Biochemist: The phosphocarrier protein HPr carries its phosphoryl group on a histidine, and that residue lies in our site. The target is HPr from Chloroflexota: MMEAVVTVRHPVGLHARPAALFVKTAGRFSSQIQVRNLTRGLGPVDAKSILSVLTLGVEQSHQIHLQVEGKDEQEALHTLVDLVEQDFLAEE

The starting design is a 68-residue minibinder: SKEEEIIARLRDFARDLKEVLRDFGLDIEKNEEKAFEVFKRFYRNYGKDVDIDEEKLKKLFRKFFLDD

The predicted pose of the binder on its target:
Amino acid sequence: MMEAVVTVRHPVGLHARPAALFVKTAGRFSSQIQVRNLTRGLGPVDAKSILSVLTLGVEQSHQIHLQVEGKDEQEALHTLVDLVEQDFLAEE
Amino acid sequence: SKEEEIIARLRDFARDLKEVLRDFGLDIEKNEEKAFEVFKRFYRNYGKDVDIDEEKLKKLFRKFFLDD
């Protein structure tokens, strides 16, 4: 099990399009991935469920908590943290 | 005009949300309840200055999501 806290700096937060990229990226890994909005006290939810992630209402400057457990937990956590820290600019 | 601005933002948000759901292969009607929850969260974040009751918000949601 690995975990991290990251700040969402994207101007529009984790809404439809950034959320879609985040969820698709999480879905590439076999690990169980949970995300929660620490700033609002919402969650945890399955990071592989787009609607659940969207319900967290993550805005710019909010902190989220990622918890990852599984065979690929290290790669999964680092990839997702990098994605958030790079403001979801990784892929098109 | 504040109300008109928020409704326009709600419309844009609903369009984006609908596109995302389609990209994930999700049926909008089967996920209506949770999609409405997301829609309400957006309103609370960006439309708080305008009083839109839940019944009106539900009507706007259905209008925008069903392309009526």

How do they meet?

Structural biologist: Every structure and outcome here is computed, not measured. On the binder's first helix, Val20, Leu21 and Phe24 cover a patch that includes target Ala16, Val23, Ile50 and Leu51. The second helix runs past target Leu54 and Thr55 toward Glu59.

Biochemist: The first step edits the binder with p.Asp23Leu/p.Asn31Glu/p.Val38Ala. What happens?

Structural biologist: It ranks far higher and becomes the incumbent, the design that later edits build on. In helix 1, position 23 trades a salt bridge with target Lys24 for packing against Arg17. In helix 2, position 31 leaves target Leu51, and Ala38 only grazes Leu51 and Thr55, whereas valine rested on Leu54 and Thr55. The binder shifts, bringing its Phe13 onto target Leu54 and Thr55 and its Asp16 into a hydrogen bond with target His15. No single edit can be credited, and all three carry forward.

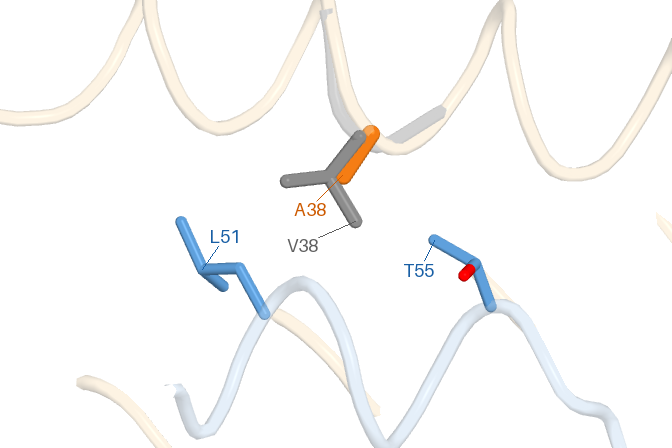
Binder p.Val38Ala, with the old binder laid onto the new pose, shows the old side chain in gray, the new in orange, and target Leu51 and Thr55 in blue. These views use one predicted model apiece and draw its polar contacts as dashes; a bond that most other predictions lack is treated as absent in the text.

Biochemist: What about p.Phe13Trp/p.Leu17Lys/p.Tyr46Ile?

Structural biologist: That is predicted to be very damaging, and no reliable pose emerges. In the incumbent, Tyr46 of helix 2 lies against target Arg40, Leu42, Leu56 and Gly57, hydrogen bonding to the backbone of the latter two. Isoleucine's side chain cannot make those bonds, though a bulkier ring at 13 or a charge at 17, near target leucines, could also hurt.

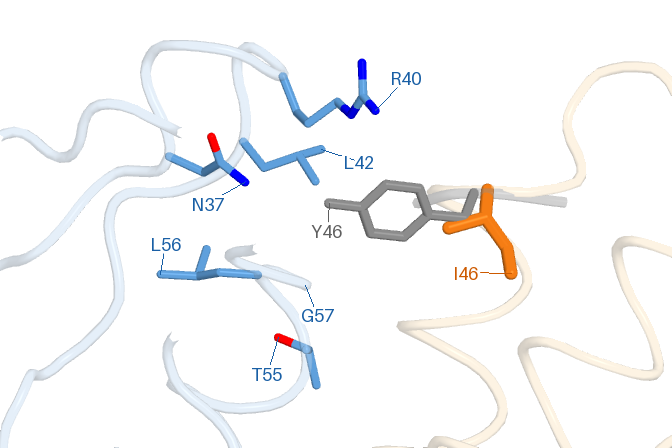
Binder p.Tyr46Ile is laid onto the earlier pose beside target Arg40, Leu42, Leu56 and Gly57.

Biochemist: And p.Val20Leu/p.Phe42Leu/p.Tyr46Trp?

Structural biologist: It ranks far lower, with no dependable placement. Binder Val20 fitted against target Ala16, Ile50 and Leu54, and binder Phe42 against Thr55. Larger residues at 20 and 46 may crowd the interface, but the effects cannot be separated.

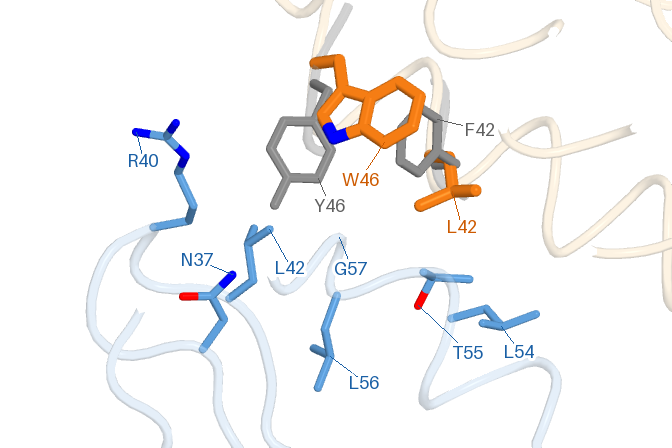
Binder p.Tyr46Trp/p.Phe42Leu is overlaid on the earlier pose near target Arg40, Leu42 and Thr55.

Biochemist: What does p.Asn45Ala do alone?

Structural biologist: It is predicted to weaken binding greatly. Asn45, on helix 2, touched target Leu42 and hydrogen bonded to the Thr55 backbone. Alanine lacks the amide and holds no lasting contact. Binder Asp16, Phe42 and Tyr46 also lose contacts, suggesting that asparagine steadies the wider interface.

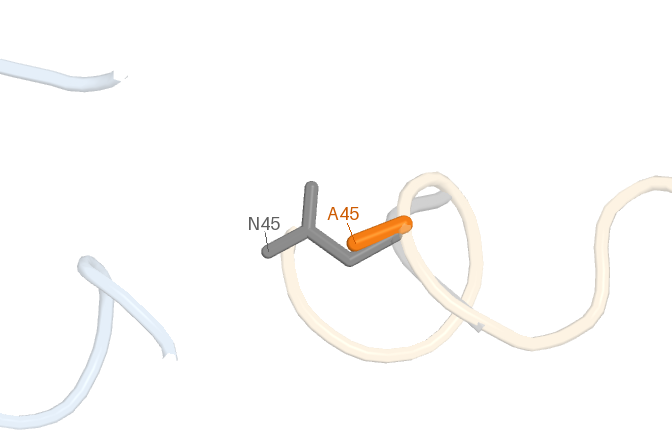
Binder p.Asn45Ala appears with the old binder laid onto the new pose.

Biochemist: How does p.Tyr46Thr fare?

Structural biologist: It ranks lower. Threonine keeps a hydroxyl but makes no stable target contact, probably being too short to reach the backbone that tyrosine bonded to.

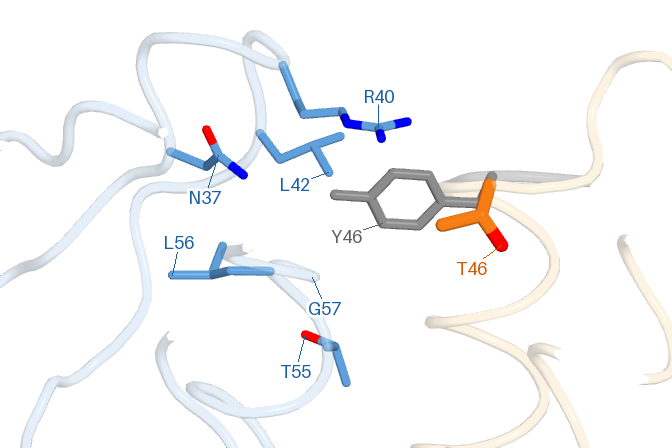
Binder p.Tyr46Thr is shown with target Arg40, Leu42, Leu56 and Gly57.

Biochemist: And p.Tyr46Ile by itself?

Structural biologist: This is expected to be a much weaker binder. Tyrosine's contacts vanish, and binder Asp16 stops packing against target His15. Hydrophobicity alone seems insufficient at 46.

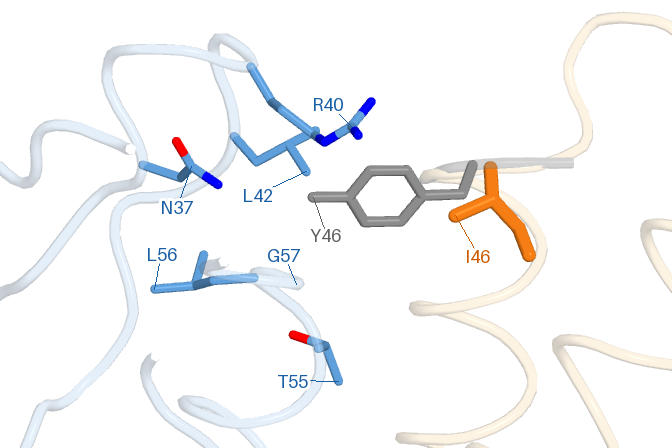
Binder p.Tyr46Ile is drawn with target Arg40, Leu42, Leu56 and Gly57.

Biochemist: What comes of p.Asp16Pro/p.Ala38Met/p.Tyr46Leu?

Structural biologist: The step is predicted to be severely damaging, leaving the pose uncertain. Binder Asp16 had hydrogen bonded to target His15 and the Ala16 backbone. Proline removes that carboxylate and may distort helix 1, while methionine adds bulk near target Leu51 and leucine lacks tyrosine's hydroxyl.

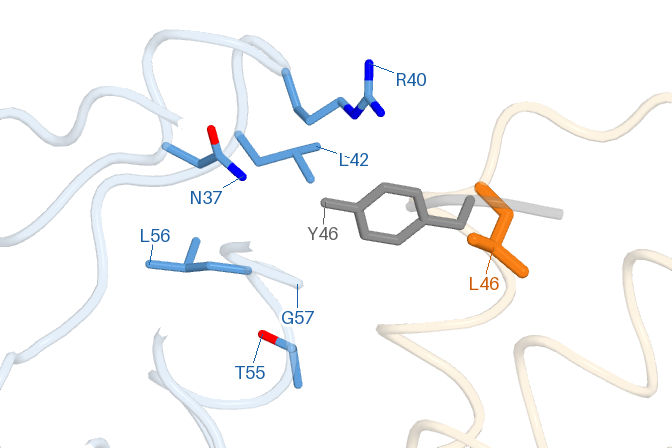
Binder p.Tyr46Leu is superimposed on the earlier pose by target Arg40, Leu42 and Gly57.

Biochemist: How about p.Leu23Glu/p.Phe24Tyr/p.Tyr46Leu?

Structural biologist: It ranks much lower. Binder Glu23 only brushes target Arg17 and Lys24. Tyr24 retains phenylalanine's packing against target Ala20, Val23 and Lys24 and bonds to the Lys24 backbone, but loses Ile50. Binder Leu46 finds no steady partner, which may explain much of the drop.

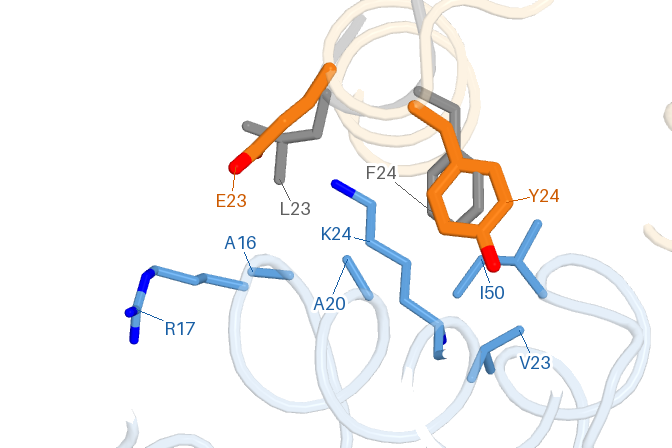
Binder p.Phe24Tyr/p.Leu23Glu appears with target Arg17, Ala20, Val23, Lys24 and Ile50.

Biochemist: And p.Ala35Val/p.Arg41Asn/p.Asn45His, all in helix 2?

Structural biologist: Together they are predicted to weaken binding sharply. Binder Ala35 skimmed target Leu51, and Arg41 leaned on target Thr55. Losing Asn45's hydrogen bond is a plausible cause, but there is no trustworthy pose to check.

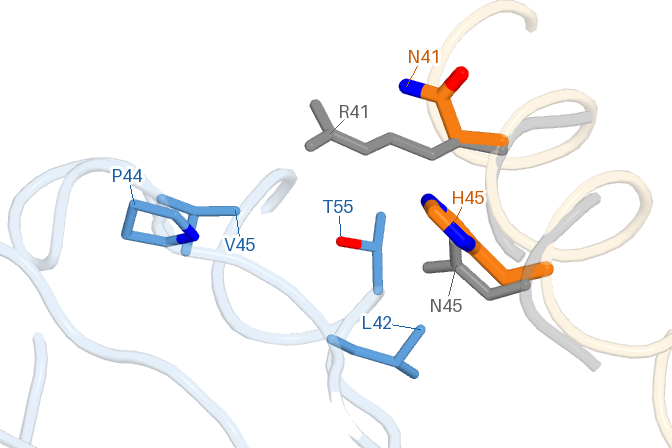
Binder p.Asn45His/p.Arg41Asn is shown with target Leu42, Pro44, Val45 and Thr55.

Biochemist: What about p.Phe13Asp/p.Asp16His/p.Phe24Met in helix 1?

Structural biologist: A far weaker binder is expected. Asp13 gives up the ring's contacts with target Leu54 and Thr55, His16 loses the bonds to target His15 and Ala16, and Met24 no longer reaches target Lys24. New packing forms on target Leu51 and Leu54, but binder Tyr46 loses much of its hold.

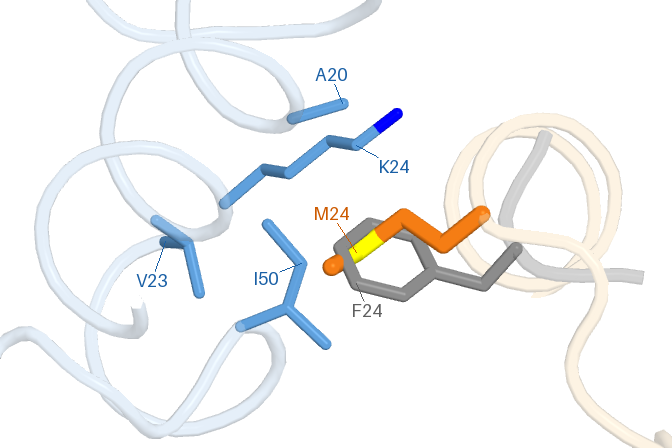
Binder p.Phe24Met is drawn among target Ala20, Val23, Lys24 and Ile50.

Biochemist: What does p.Tyr46Lys do?

Structural biologist: It is predicted to be highly damaging. Lysine merely grazes target Glu59, and its flexible, charged chain apparently cannot replace the ring's packing and backbone bonds.

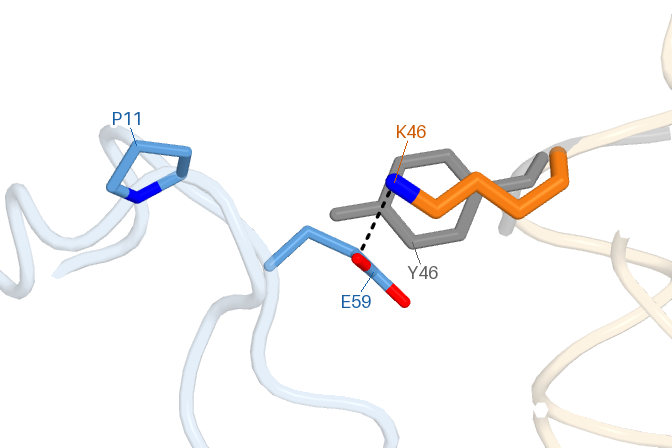
Binder p.Tyr46Lys appears near target Pro11 and Glu59, with the old binder laid onto the new pose.

Biochemist: And p.Phe42Leu alone?

Structural biologist: It ranks far lower. Leucine still touches target Thr55, but binder Tyr46 loses its bonds to target Leu56 and Gly57. The phenylalanine, a helical turn away, may help position the tyrosine.

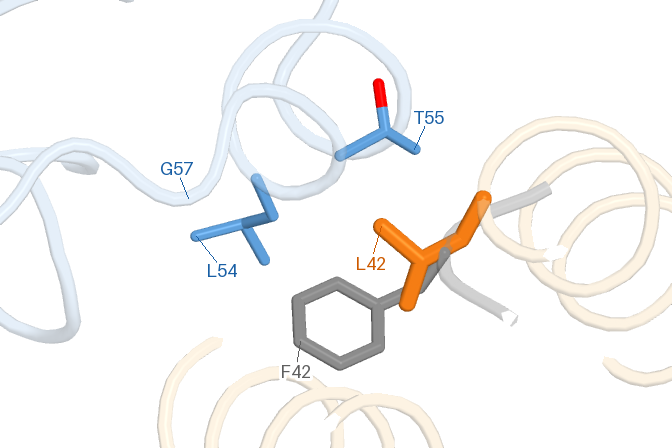
Binder p.Phe42Leu is shown beside target Leu54, Thr55 and Gly57.

Biochemist: How does p.Asp16Thr/p.Phe42Asn/p.Asn45Tyr come out?

Structural biologist: Binding is predicted to weaken greatly, with no convincing pose. The edits replace the binder's partner for target His15 and residues that met target Thr55, and any of those losses could matter.

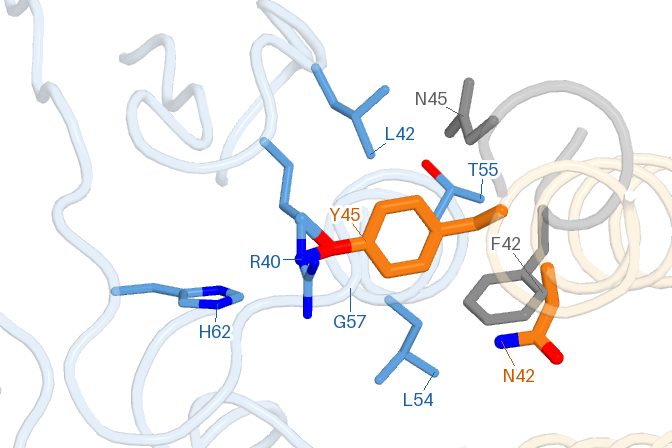
Binder p.Asn45Tyr/p.Phe42Asn is drawn with target Arg40, Leu42, Leu54 and Thr55.

Biochemist: What about just p.Asp16Thr?

Structural biologist: That is expected to be a weaker binder. Threonine keeps contact with target Leu54 but not His15 or Ala16, and binder Phe42 leaves target Thr55. Aspartate's carboxylate probably suits those hydrogen bond partners better.

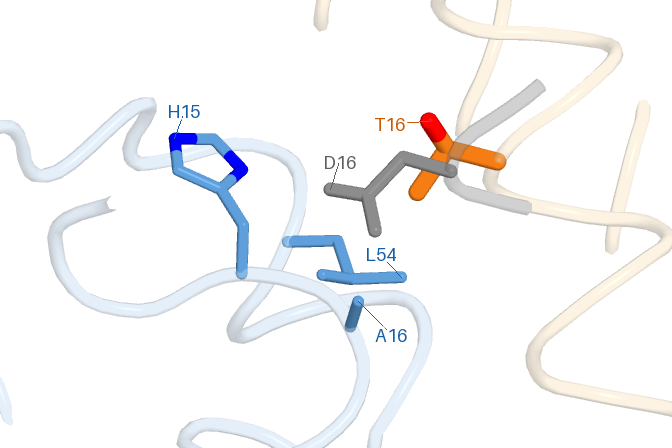
Binder p.Asp16Thr appears with target His15, Ala16 and Leu54.

Biochemist: And p.Leu17Ala?

Structural biologist: It is predicted to be strongly advantageous and gives the new incumbent. Both leucine and alanine at this helix 1 position only skim target Leu51 and Leu54, but binder Leu21 regains packing on Leu51. A smaller side chain may let the helix settle, though the contacts hardly explain so large a gain.

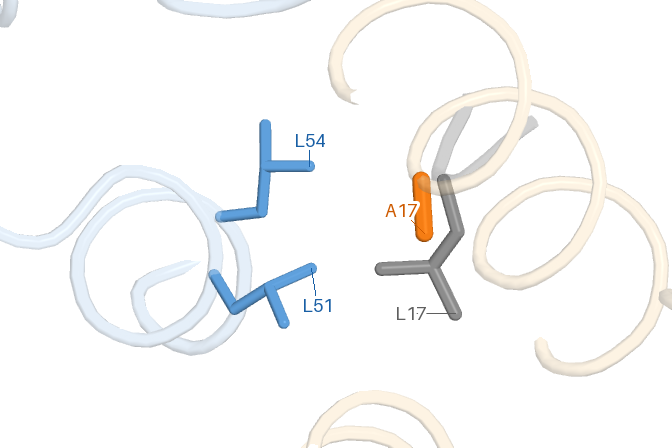
Binder p.Leu17Ala is shown beside target Leu51 and Leu54.

Biochemist: On that background, what does p.Asn45Tyr do?

Structural biologist: It ranks far lower. Tyrosine rests against target Leu42 and Thr55 but loses the bond to the Thr55 backbone. As with alanine, that missing bond is a likely cause.

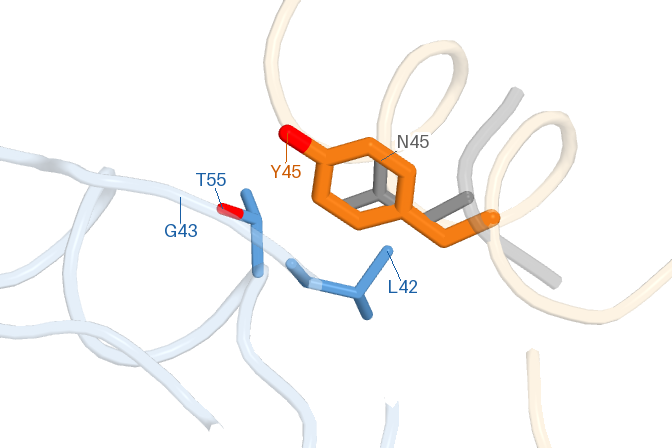
Binder p.Asn45Tyr is drawn with target Leu42, Gly43 and Thr55.

Biochemist: And p.Ala35Met/p.Phe42Arg/p.Tyr46Leu?

Structural biologist: The step is predicted to be very damaging, and the binder cannot be placed reliably. It adds bulk near target Leu51 and removes the rings at 42 and 46, each already costly to replace alone.

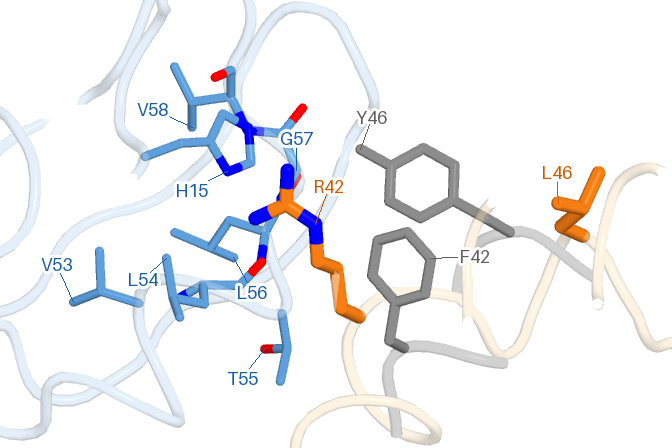
Binder p.Phe42Arg/p.Tyr46Leu is laid onto the earlier pose near target Leu54, Thr55, Leu56 and Gly57.

Biochemist: Which design ranks highest overall?

Structural biologist: The one carrying p.Leu17Ala/p.Asp23Leu/p.Asn31Glu/p.Val38Ala, which ranks far above the start and has a confidently predicted interface: SKEEEIIARLRDFARDAKEVLRLFGLDIEKEEEKAFEAFKRFYRNYGKDVDIDEEKLKKLFRKFFLDD

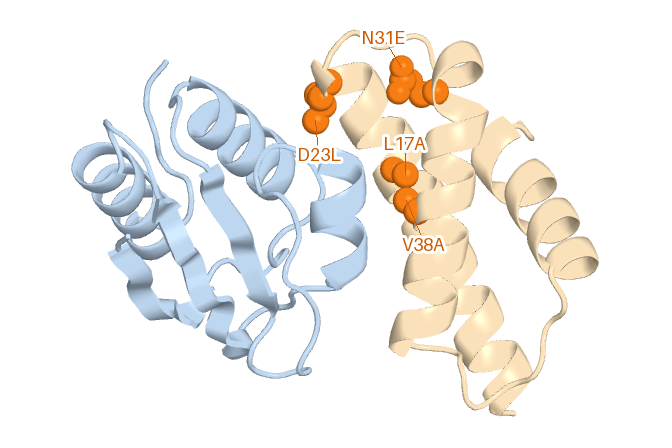
The final complex shows the target in pale blue and the binder in pale orange, with side chains changed from the start as orange spheres.

Biochemist: So what does this target want from a binder?

Structural biologist: The predictions favor a nonpolar face flanked by well-placed hydrogen bonds. Binder Phe13, Val20, Leu21 and Phe24 cover the target's surface around Val23, Ile50, Leu51 and Leu54, though none was edited alone. Single edits support aspartate at 16 for target His15 and Ala16, asparagine at 45 for the Thr55 backbone, tyrosine at 46 for the Leu56 and Gly57 backbone, and phenylalanine beside it at 42. Alanine is favored at 17, and possibly at 38, where it arrived with other edits. The predictions argue against replacing the rings at 42 and 46 with nonaromatic side chains, or giving up the hydrogen bonds at 16 and 45 for packing alone.